Target, 4-hydroxybenzoyl-CoA thioesterase from Alphaproteobacteria: MSGQVFSVERRVRFADCDAAGIVFFPRYFEMLNGVVEDWFAGPLDLSFAELHLRRHASVPTAAIEACFVAPSRLEDDLTFTLAVTRLGGASCTLRHRITSGEALRFEATQTIVHVGASLKPEPWPEALRARIAPFLESAP

Starting minibinder: GPFDSEKMKRFMREFAKRLYGRYDPNAELDIEIEPFYPEYPGLPDSERPFRLKLRIYFSFKSEDDY

A model of the two together, with the target as the first chain:
Amino acid sequence: MSGQVFSVERRVRFADCDAAGIVFFPRYFEMLNGVVEDWFAGPLDLSFAELHLRRHASVPTAAIEACFVAPSRLEDDLTFTLAVTRLGGASCTLRHRITSGEALRFEATQTIVHVGASLKPEPWPEALRARIAPFLESAP
Amino acid sequence: GPFDSEKMKRFMREFAKRLYGRYDPNAELDIEIEPFYPEYPGLPDSERPFRLKLRIYFSFKSEDDY
């Protein structure tokens, strides 16, 4: 059974680029942070305001590995996809891909950890885990 | 090489701290940058693929085993 994939589309803007009109590579990480926030607020039904300000919890990054496959240019239309490759008790690993049409531009794997008010890892709340689970890719 | 790895590593450390380190300011930050050494001599440096591996160690461990 294949998992759901969260998708966001975004055009490359002038502020994303260096003087040559090529995306300045750290901007990809800032864009990914936005995708994760959108995924939480949308399908996971948990805005970052609710998570951080009211629940006093967070989902810090424990690891990220990225490959900058090909440059993106000013006014490219980018498609961001997010899938879950592993769902642990207090963590999950996300697969990010950024494409323009069929051309892969960037990919990354990111592990986030659910941290509660104790500032230590805490199990995913049951409702949140249930909303993450549909995005889990099929196991090999 | 086509990019200055030490300048890039210094930049990435500061950048990663600002994006990810505020929940554990004592996290060890391990950055591995793997430049692609293509046999395509016509490619400009800005278009060469490279791999960036960024790992942030928290003072706590993931609870994947629970």

Structures and outcomes alike were computed, so every verdict rested on prediction rather than measurement.

## Step 1: S46E

The binder's loop residue S46, which had no stable contact with the target, became glutamate. The binder bearing S46E was predicted to stick as well as the running best, here the starting design. Glutamate found no partner either, which probably explained the tie, and it was not kept.

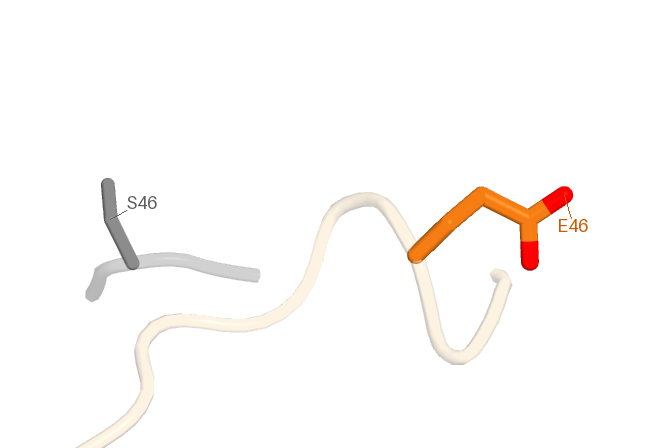
S46E, with the old side chain gray and the new one orange; target residues, otherwise blue, were too distant to draw. These views use one predicted model apiece and draw its polar contacts as dashes; the description keeps to bonds found in a majority of the models.

## Step 2: Y66R

Arginine replaced the binder's last residue, Y66, which grazed target G89. In the model, this variant bound about as tightly as the running best. R66 made no lasting contact, suggesting that the brush with G89 was worth little. Y66 stayed.

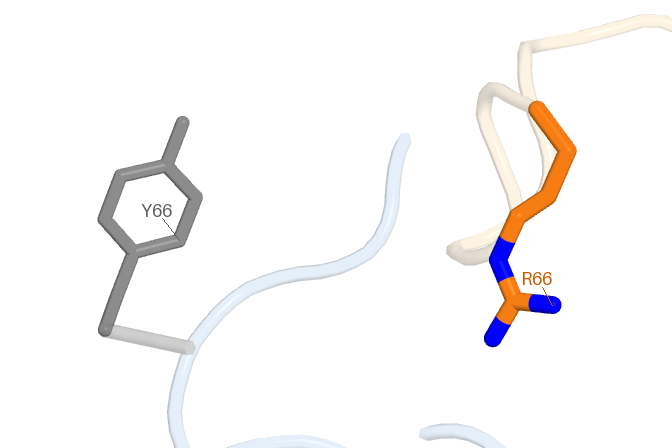
Y66R, with no target residue near enough to draw.

## Step 3: P49R and L52F

In the binder, loop residue P49 rested on target V69, and L52 in strand 2 lay against target F68. Checked in silico, P49R with L52F looked like a wash. R49 lost the V69 contact, while F52 touched target F25 and F68 and formed a backbone hydrogen bond with F68. Loss and gain may have cancelled, and neither substitution was kept.

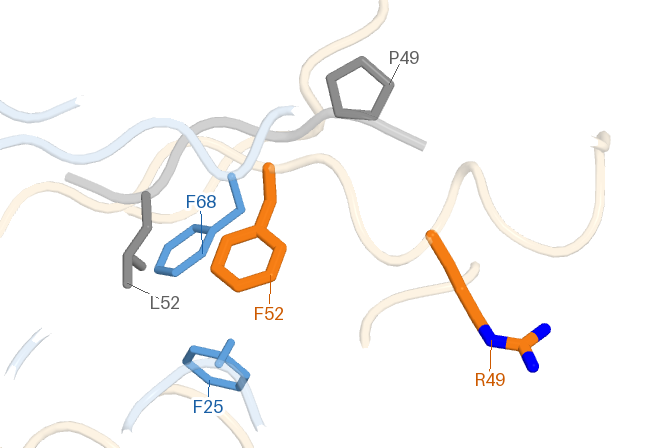
P49R and L52F, with target F25 and F68.

## Step 4: F58I

The binder's loop residue F58, which lay against target T61 and A62, became isoleucine. The computed verdict was neutral. I58 kept both contacts and added a backbone hydrogen bond with A62. Other contacts came and went: binder Y20 reached target I64, for example, while binder Y23 lost its hydrogen bond to target H52. The trade seemed even, and F58 stayed.

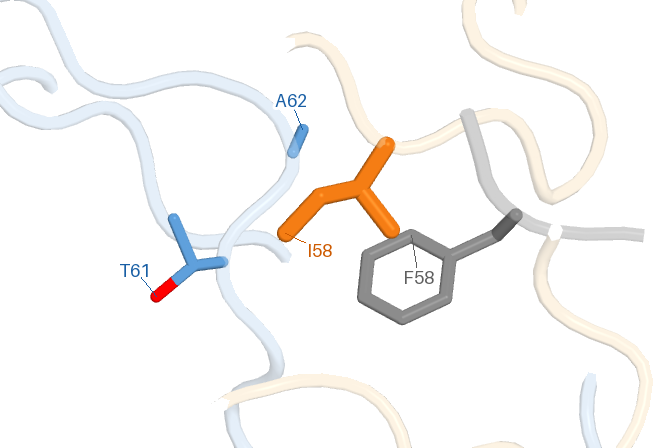
F58I, with target T61 and A62.

## Step 5: E63L

Leucine replaced E63, a binder loop residue touching target A90 and P121. By the model's reckoning, the variant was as good a binder as the running best. L63 retained only P121, so the more hydrophobic side chain apparently found no extra surface to cover. It was set aside.

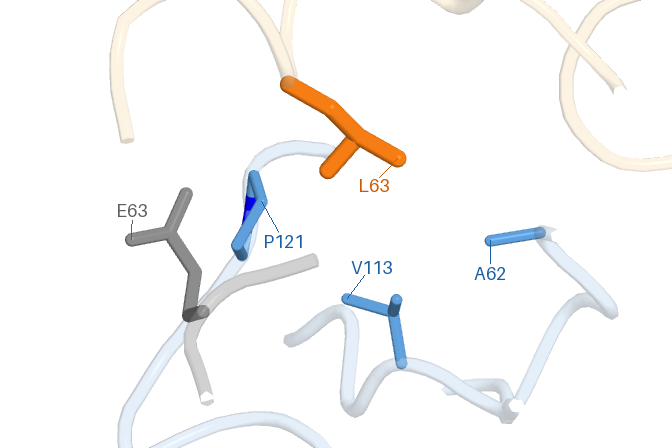
E63L, with target A62, V113 and P121.

## Step 6: L52E

Binder L52, in contact with target F68, became glutamate. The prediction suggested that the binder might well hold the target just as before. E52 only skimmed F68, the pose shifted, and binder Y23 lost its hydrogen bond to target H52 and its contact with target S58. A carboxylate is a poor partner for an aromatic face, so the contacts did not explain the tie. L52 stayed.

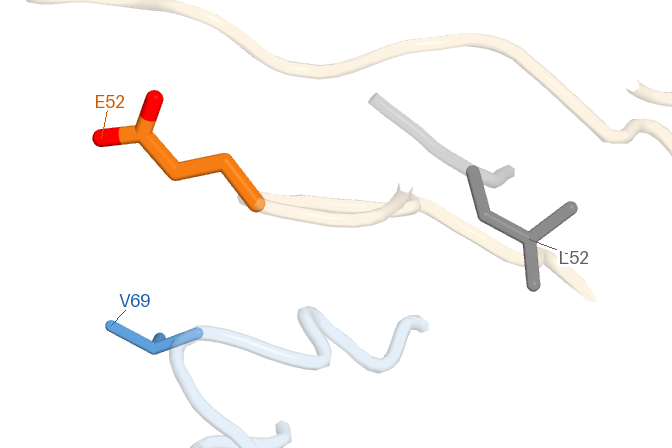
L52E, with target V69.

## Step 7: K61L

Leucine replaced the binder's loop residue K61, which only just reached target P121. The binder bearing K61L was predicted to stick far better than the running best. L61 settled against target V113 and P121, nonpolar side chains that probably suited leucine better than a charged lysine.

The pose also shifted, which may have contributed. Binder Y20 gained contacts with target N33 and I64, including a hydrogen bond to N33, while binder F11, F15 and F58 drew away from target P26, F29 and A62, respectively. K61L was carried forward.

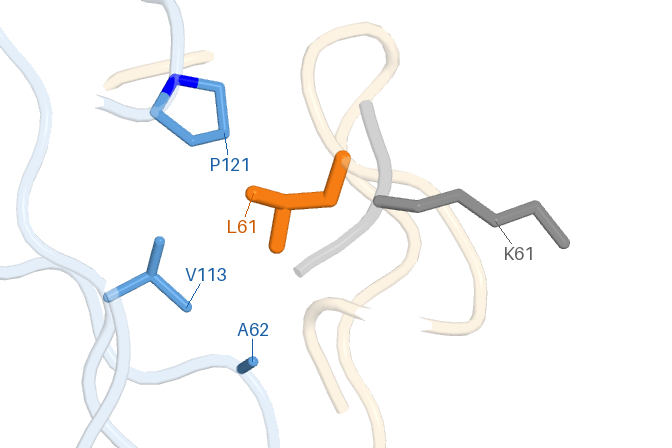
K61L, with target A62, V113 and P121.

## Step 8: K53R

K53 in the binder's strand 2, lying against target E65, became arginine. The modelled variant bound about as tightly as the running best. R53 offered the same charge to the same neighbour without forming a salt bridge, a likely reason for the tie. It was not kept.

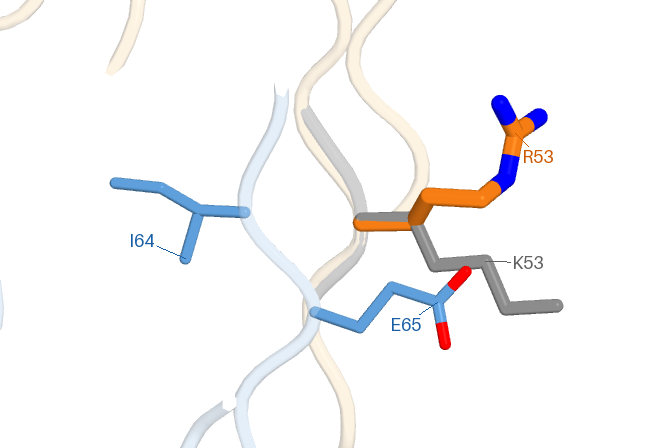
K53R, with target I64 and E65.

## Step 9: R51F

Phenylalanine replaced R51, a binder strand 2 residue resting on target C67. In silico, the substitution looked like an even swap. F51 touched that same cysteine, and its ring apparently added nothing over the arginine's long side chain. R51 stayed.

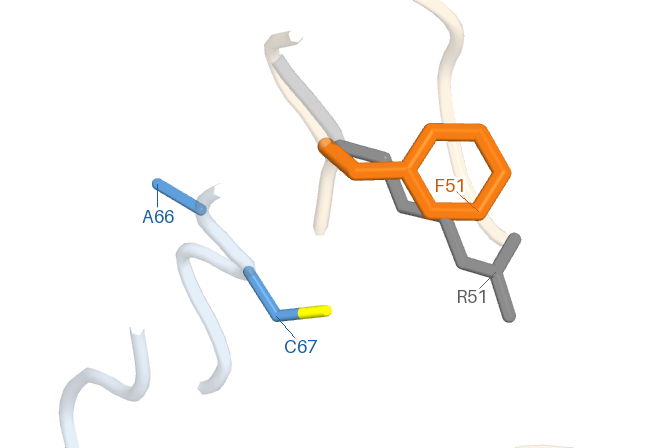
R51F, with target A66 and C67.

## Step 10: S5A and F15H

In the binder's helix 1, S5 had no regular target partner, while F15 touched target P26 and E30. For S5A with F15H, the predicted verdict was neutral. Neither new residue held a contact, binder L19 left target F29 and E30, and binder Y20 lost its hydrogen bond to target N33. Binder Y23 may have compensated by hydrogen bonding to target S58 and reaching target V115 and L119. The pair was dropped.

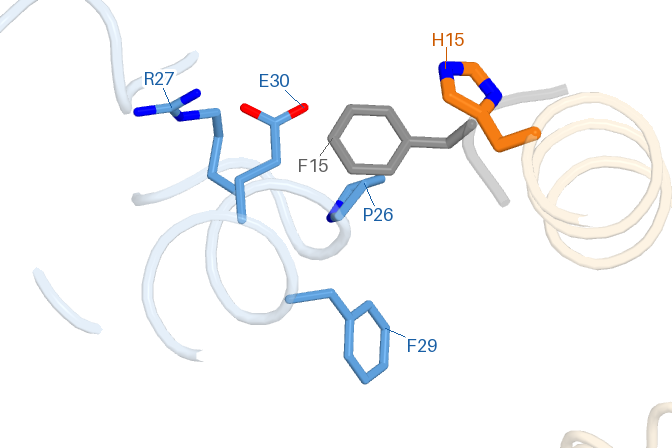
F15H, with target P26, R27, F29 and E30.

## Step 11: E47H

Histidine replaced the binder's loop residue E47, which touched target I22 and P71 and formed a salt bridge with target R73. The model rated the variant as good a binder as the running best. H47 kept only I22, while binder D65 gained target P121. Either the salt bridge mattered little or its loss was offset. E47 stayed.

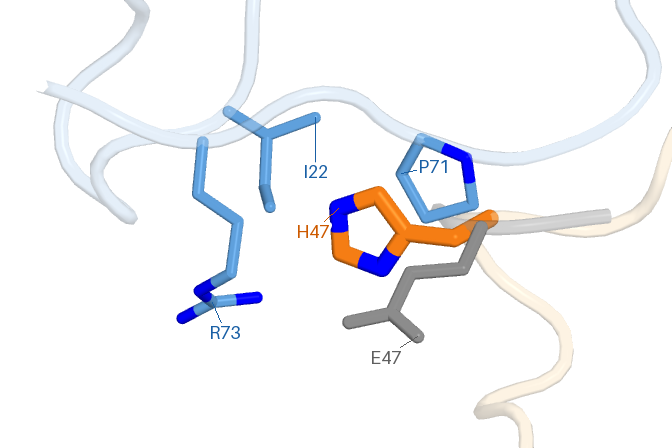
E47H, with target I22, P71 and R73.

## Step 12: F36L and F58Y

Two binder loop residues changed: F36, which lay on target C67, and F58, which by now lay on target P60. With F36L and F58Y, the binder was expected to hold the target more avidly than the running best.

L36 only brushed C67. Y58 kept P60 and added a hydrogen bond to the backbone of target T61, while binder Y20 lost its hold on target N33. Tyrosine preserves the ring and supplies a hydroxyl, a plausible source of the gain, but neither substitution was tested alone. Both were carried forward.

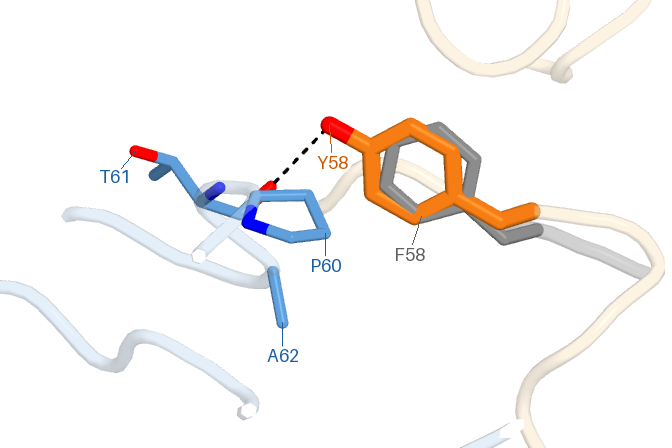
F58Y, with target P60, T61 and A62.

## Step 13: K53Q

Binder K53, still against target E65, became glutamine. The binder bearing K53Q was predicted to stick as well as the running best. Q53 made only glancing contact with target I64 and E65, suggesting that the positive charge had contributed little. It was not kept.

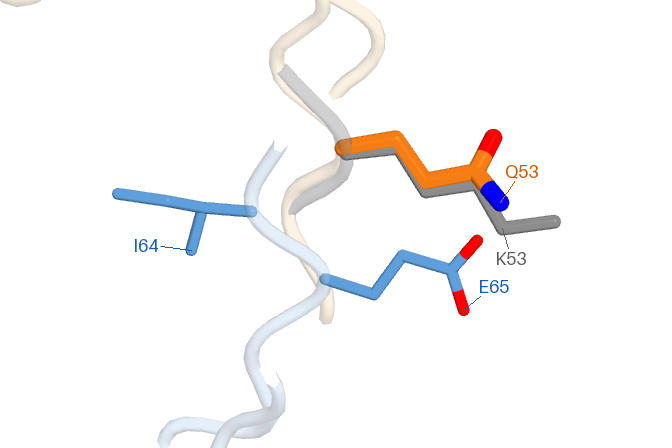
K53Q, with target I64 and E65.

## Step 14: F11M

Methionine replaced F11 of the binder's helix 1, which leaned on target F24. As computed, this variant bound about as tightly as the running best. M11 kept F24, and binder M12 gained target P26. A flexible nonpolar side chain seemed to serve as well as a ring here, and F11 stayed.

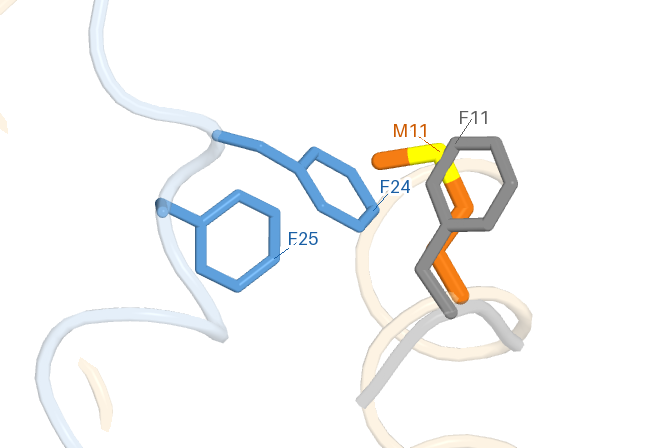
F11M, with target F24 and F25.

## Step 15: S5A and K53R

Binder S5 had no persistent target contact, and binder K53 touched target E65. Checked in silico, S5A with K53R looked like a wash. A5 remained unengaged and R53 merely grazed target I64 and E65, so neither appeared to add anything. Both were dropped.

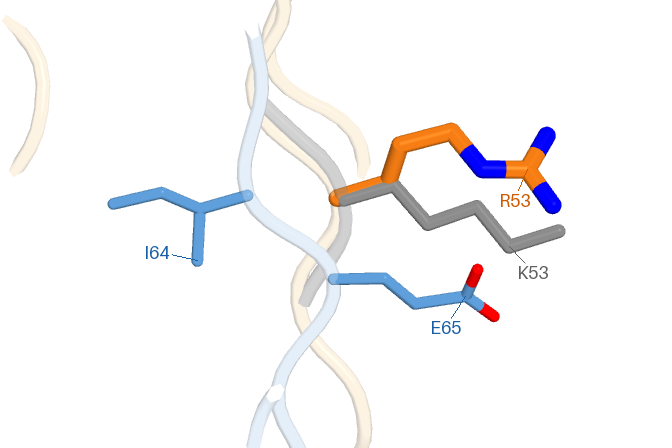
K53R, with target I64 and E65.

## Step 16: K53R

Arginine alone replaced binder K53, beside target E65, this time in the design carrying F36L and F58Y. The computed verdict was neutral, as in step 8. R53 lay against E65, apparently doing no more than lysine had, and was not kept.

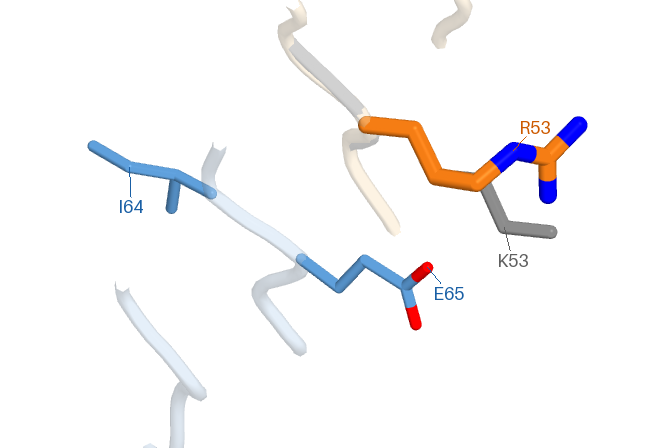
K53R, with target I64 and E65.

## Step 17: K53E

Glutamate replaced binder K53, reversing the charge that touched target E65. By the model's reckoning, the variant bound as well as the running best. E53 sat close to the similarly charged E65, yet no clear penalty followed, perhaps because solvent screened the pair. K53 stayed.

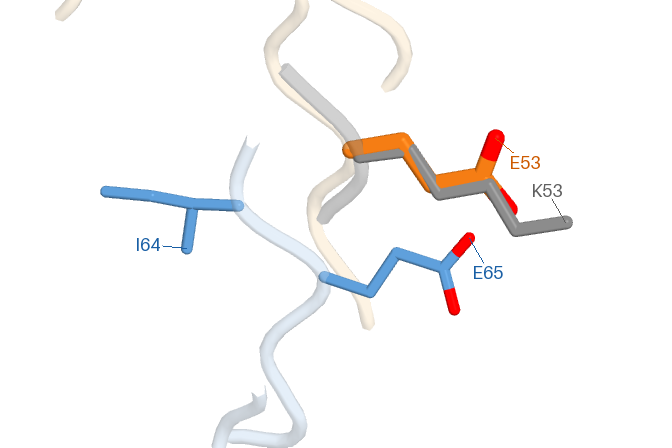
K53E, with target I64 and E65.

## Step 18: M8R

M8 in the binder's helix 1, resting on target F25, became arginine. With M8R, the binder was predicted to hold the target more avidly than the running best. R8 still lay against F25, while binder L52 lost its contact with that ring. Arginine can pair favourably with an aromatic face through a cation–π interaction, but the contacts alone did not explain the gain. M8R was carried forward.

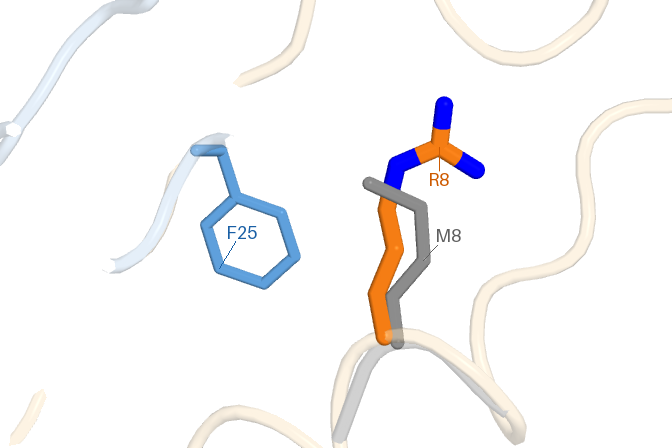
M8R, with target F25.

## Step 19: E47M and L52F

Binder E47 touched target P71 and formed a salt bridge with target R73. Binder L52 lay against target F29 and F68, with a backbone hydrogen bond to target A66. The binder bearing E47M and L52F was predicted to stick worse than the running best.

M47 kept P71 but lost the salt bridge, and F52 retained leucine's contacts. Elsewhere, binder F11 gained target P26, and binder Y20 gained target F29 and a hydrogen bond to target N33. The lost charge pair or the bulkier ring might have been responsible, but earlier designs had tolerated each, in steps 11 and 3. The cause remained unresolved, and neither substitution was kept.

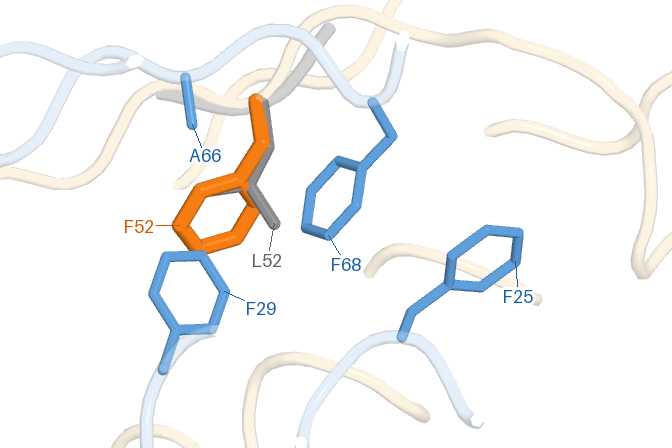
L52F, with target F25, F29, A66 and F68.

## The overall best

The best design carried M8R, F36L, F58Y and K61L. It was predicted to bind far better than the start, and its interface was modelled with confidence.

Final sequence: GPFDSEKRKRFMREFAKRLYGRYDPNAELDIEIEPLYPEYPGLPDSERPFRLKLRIYYSFLSEDDY

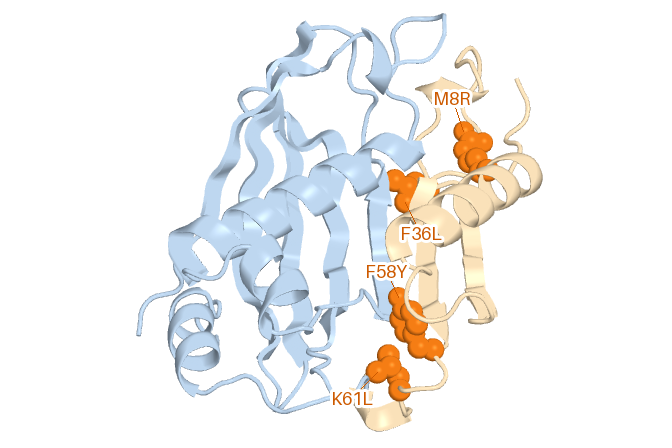
The whole final complex, with the target pale blue, the binder pale orange and the side chains that differ from the start as orange spheres.

## What the target wanted

The predictions favored a binder that paired a strand with the target's and laid a helix across the neighbouring aromatic patch. Binder F50, L52, L54 and I56 made backbone hydrogen bonds with target F68, A66, I64 and A62, respectively. Nonpolar F11, M12, F15 and L19 on the binder's helix covered target F24, F25, P26 and F29, and arginine was preferred to methionine at binder position 8, against target F25. Binder R18 and E47 added salt bridges to target E30 and R73.

The clearest preference was for a nonpolar side chain, leucine rather than lysine, at binder position 61, facing target V113 and P121. Tyrosine at binder position 58, offering a ring to target P60 and a hydrogen bond to target T61, was favored together with leucine at binder position 36.

The substitutions tried at binder positions 5, 46, 51, 53, 63 and 66 made little predicted difference, even a charge reversal beside target E65. The predictions argued against leaving lysine at binder position 61, and against combining methionine at 47 with phenylalanine at 52, where glutamate and leucine were the preferred pair.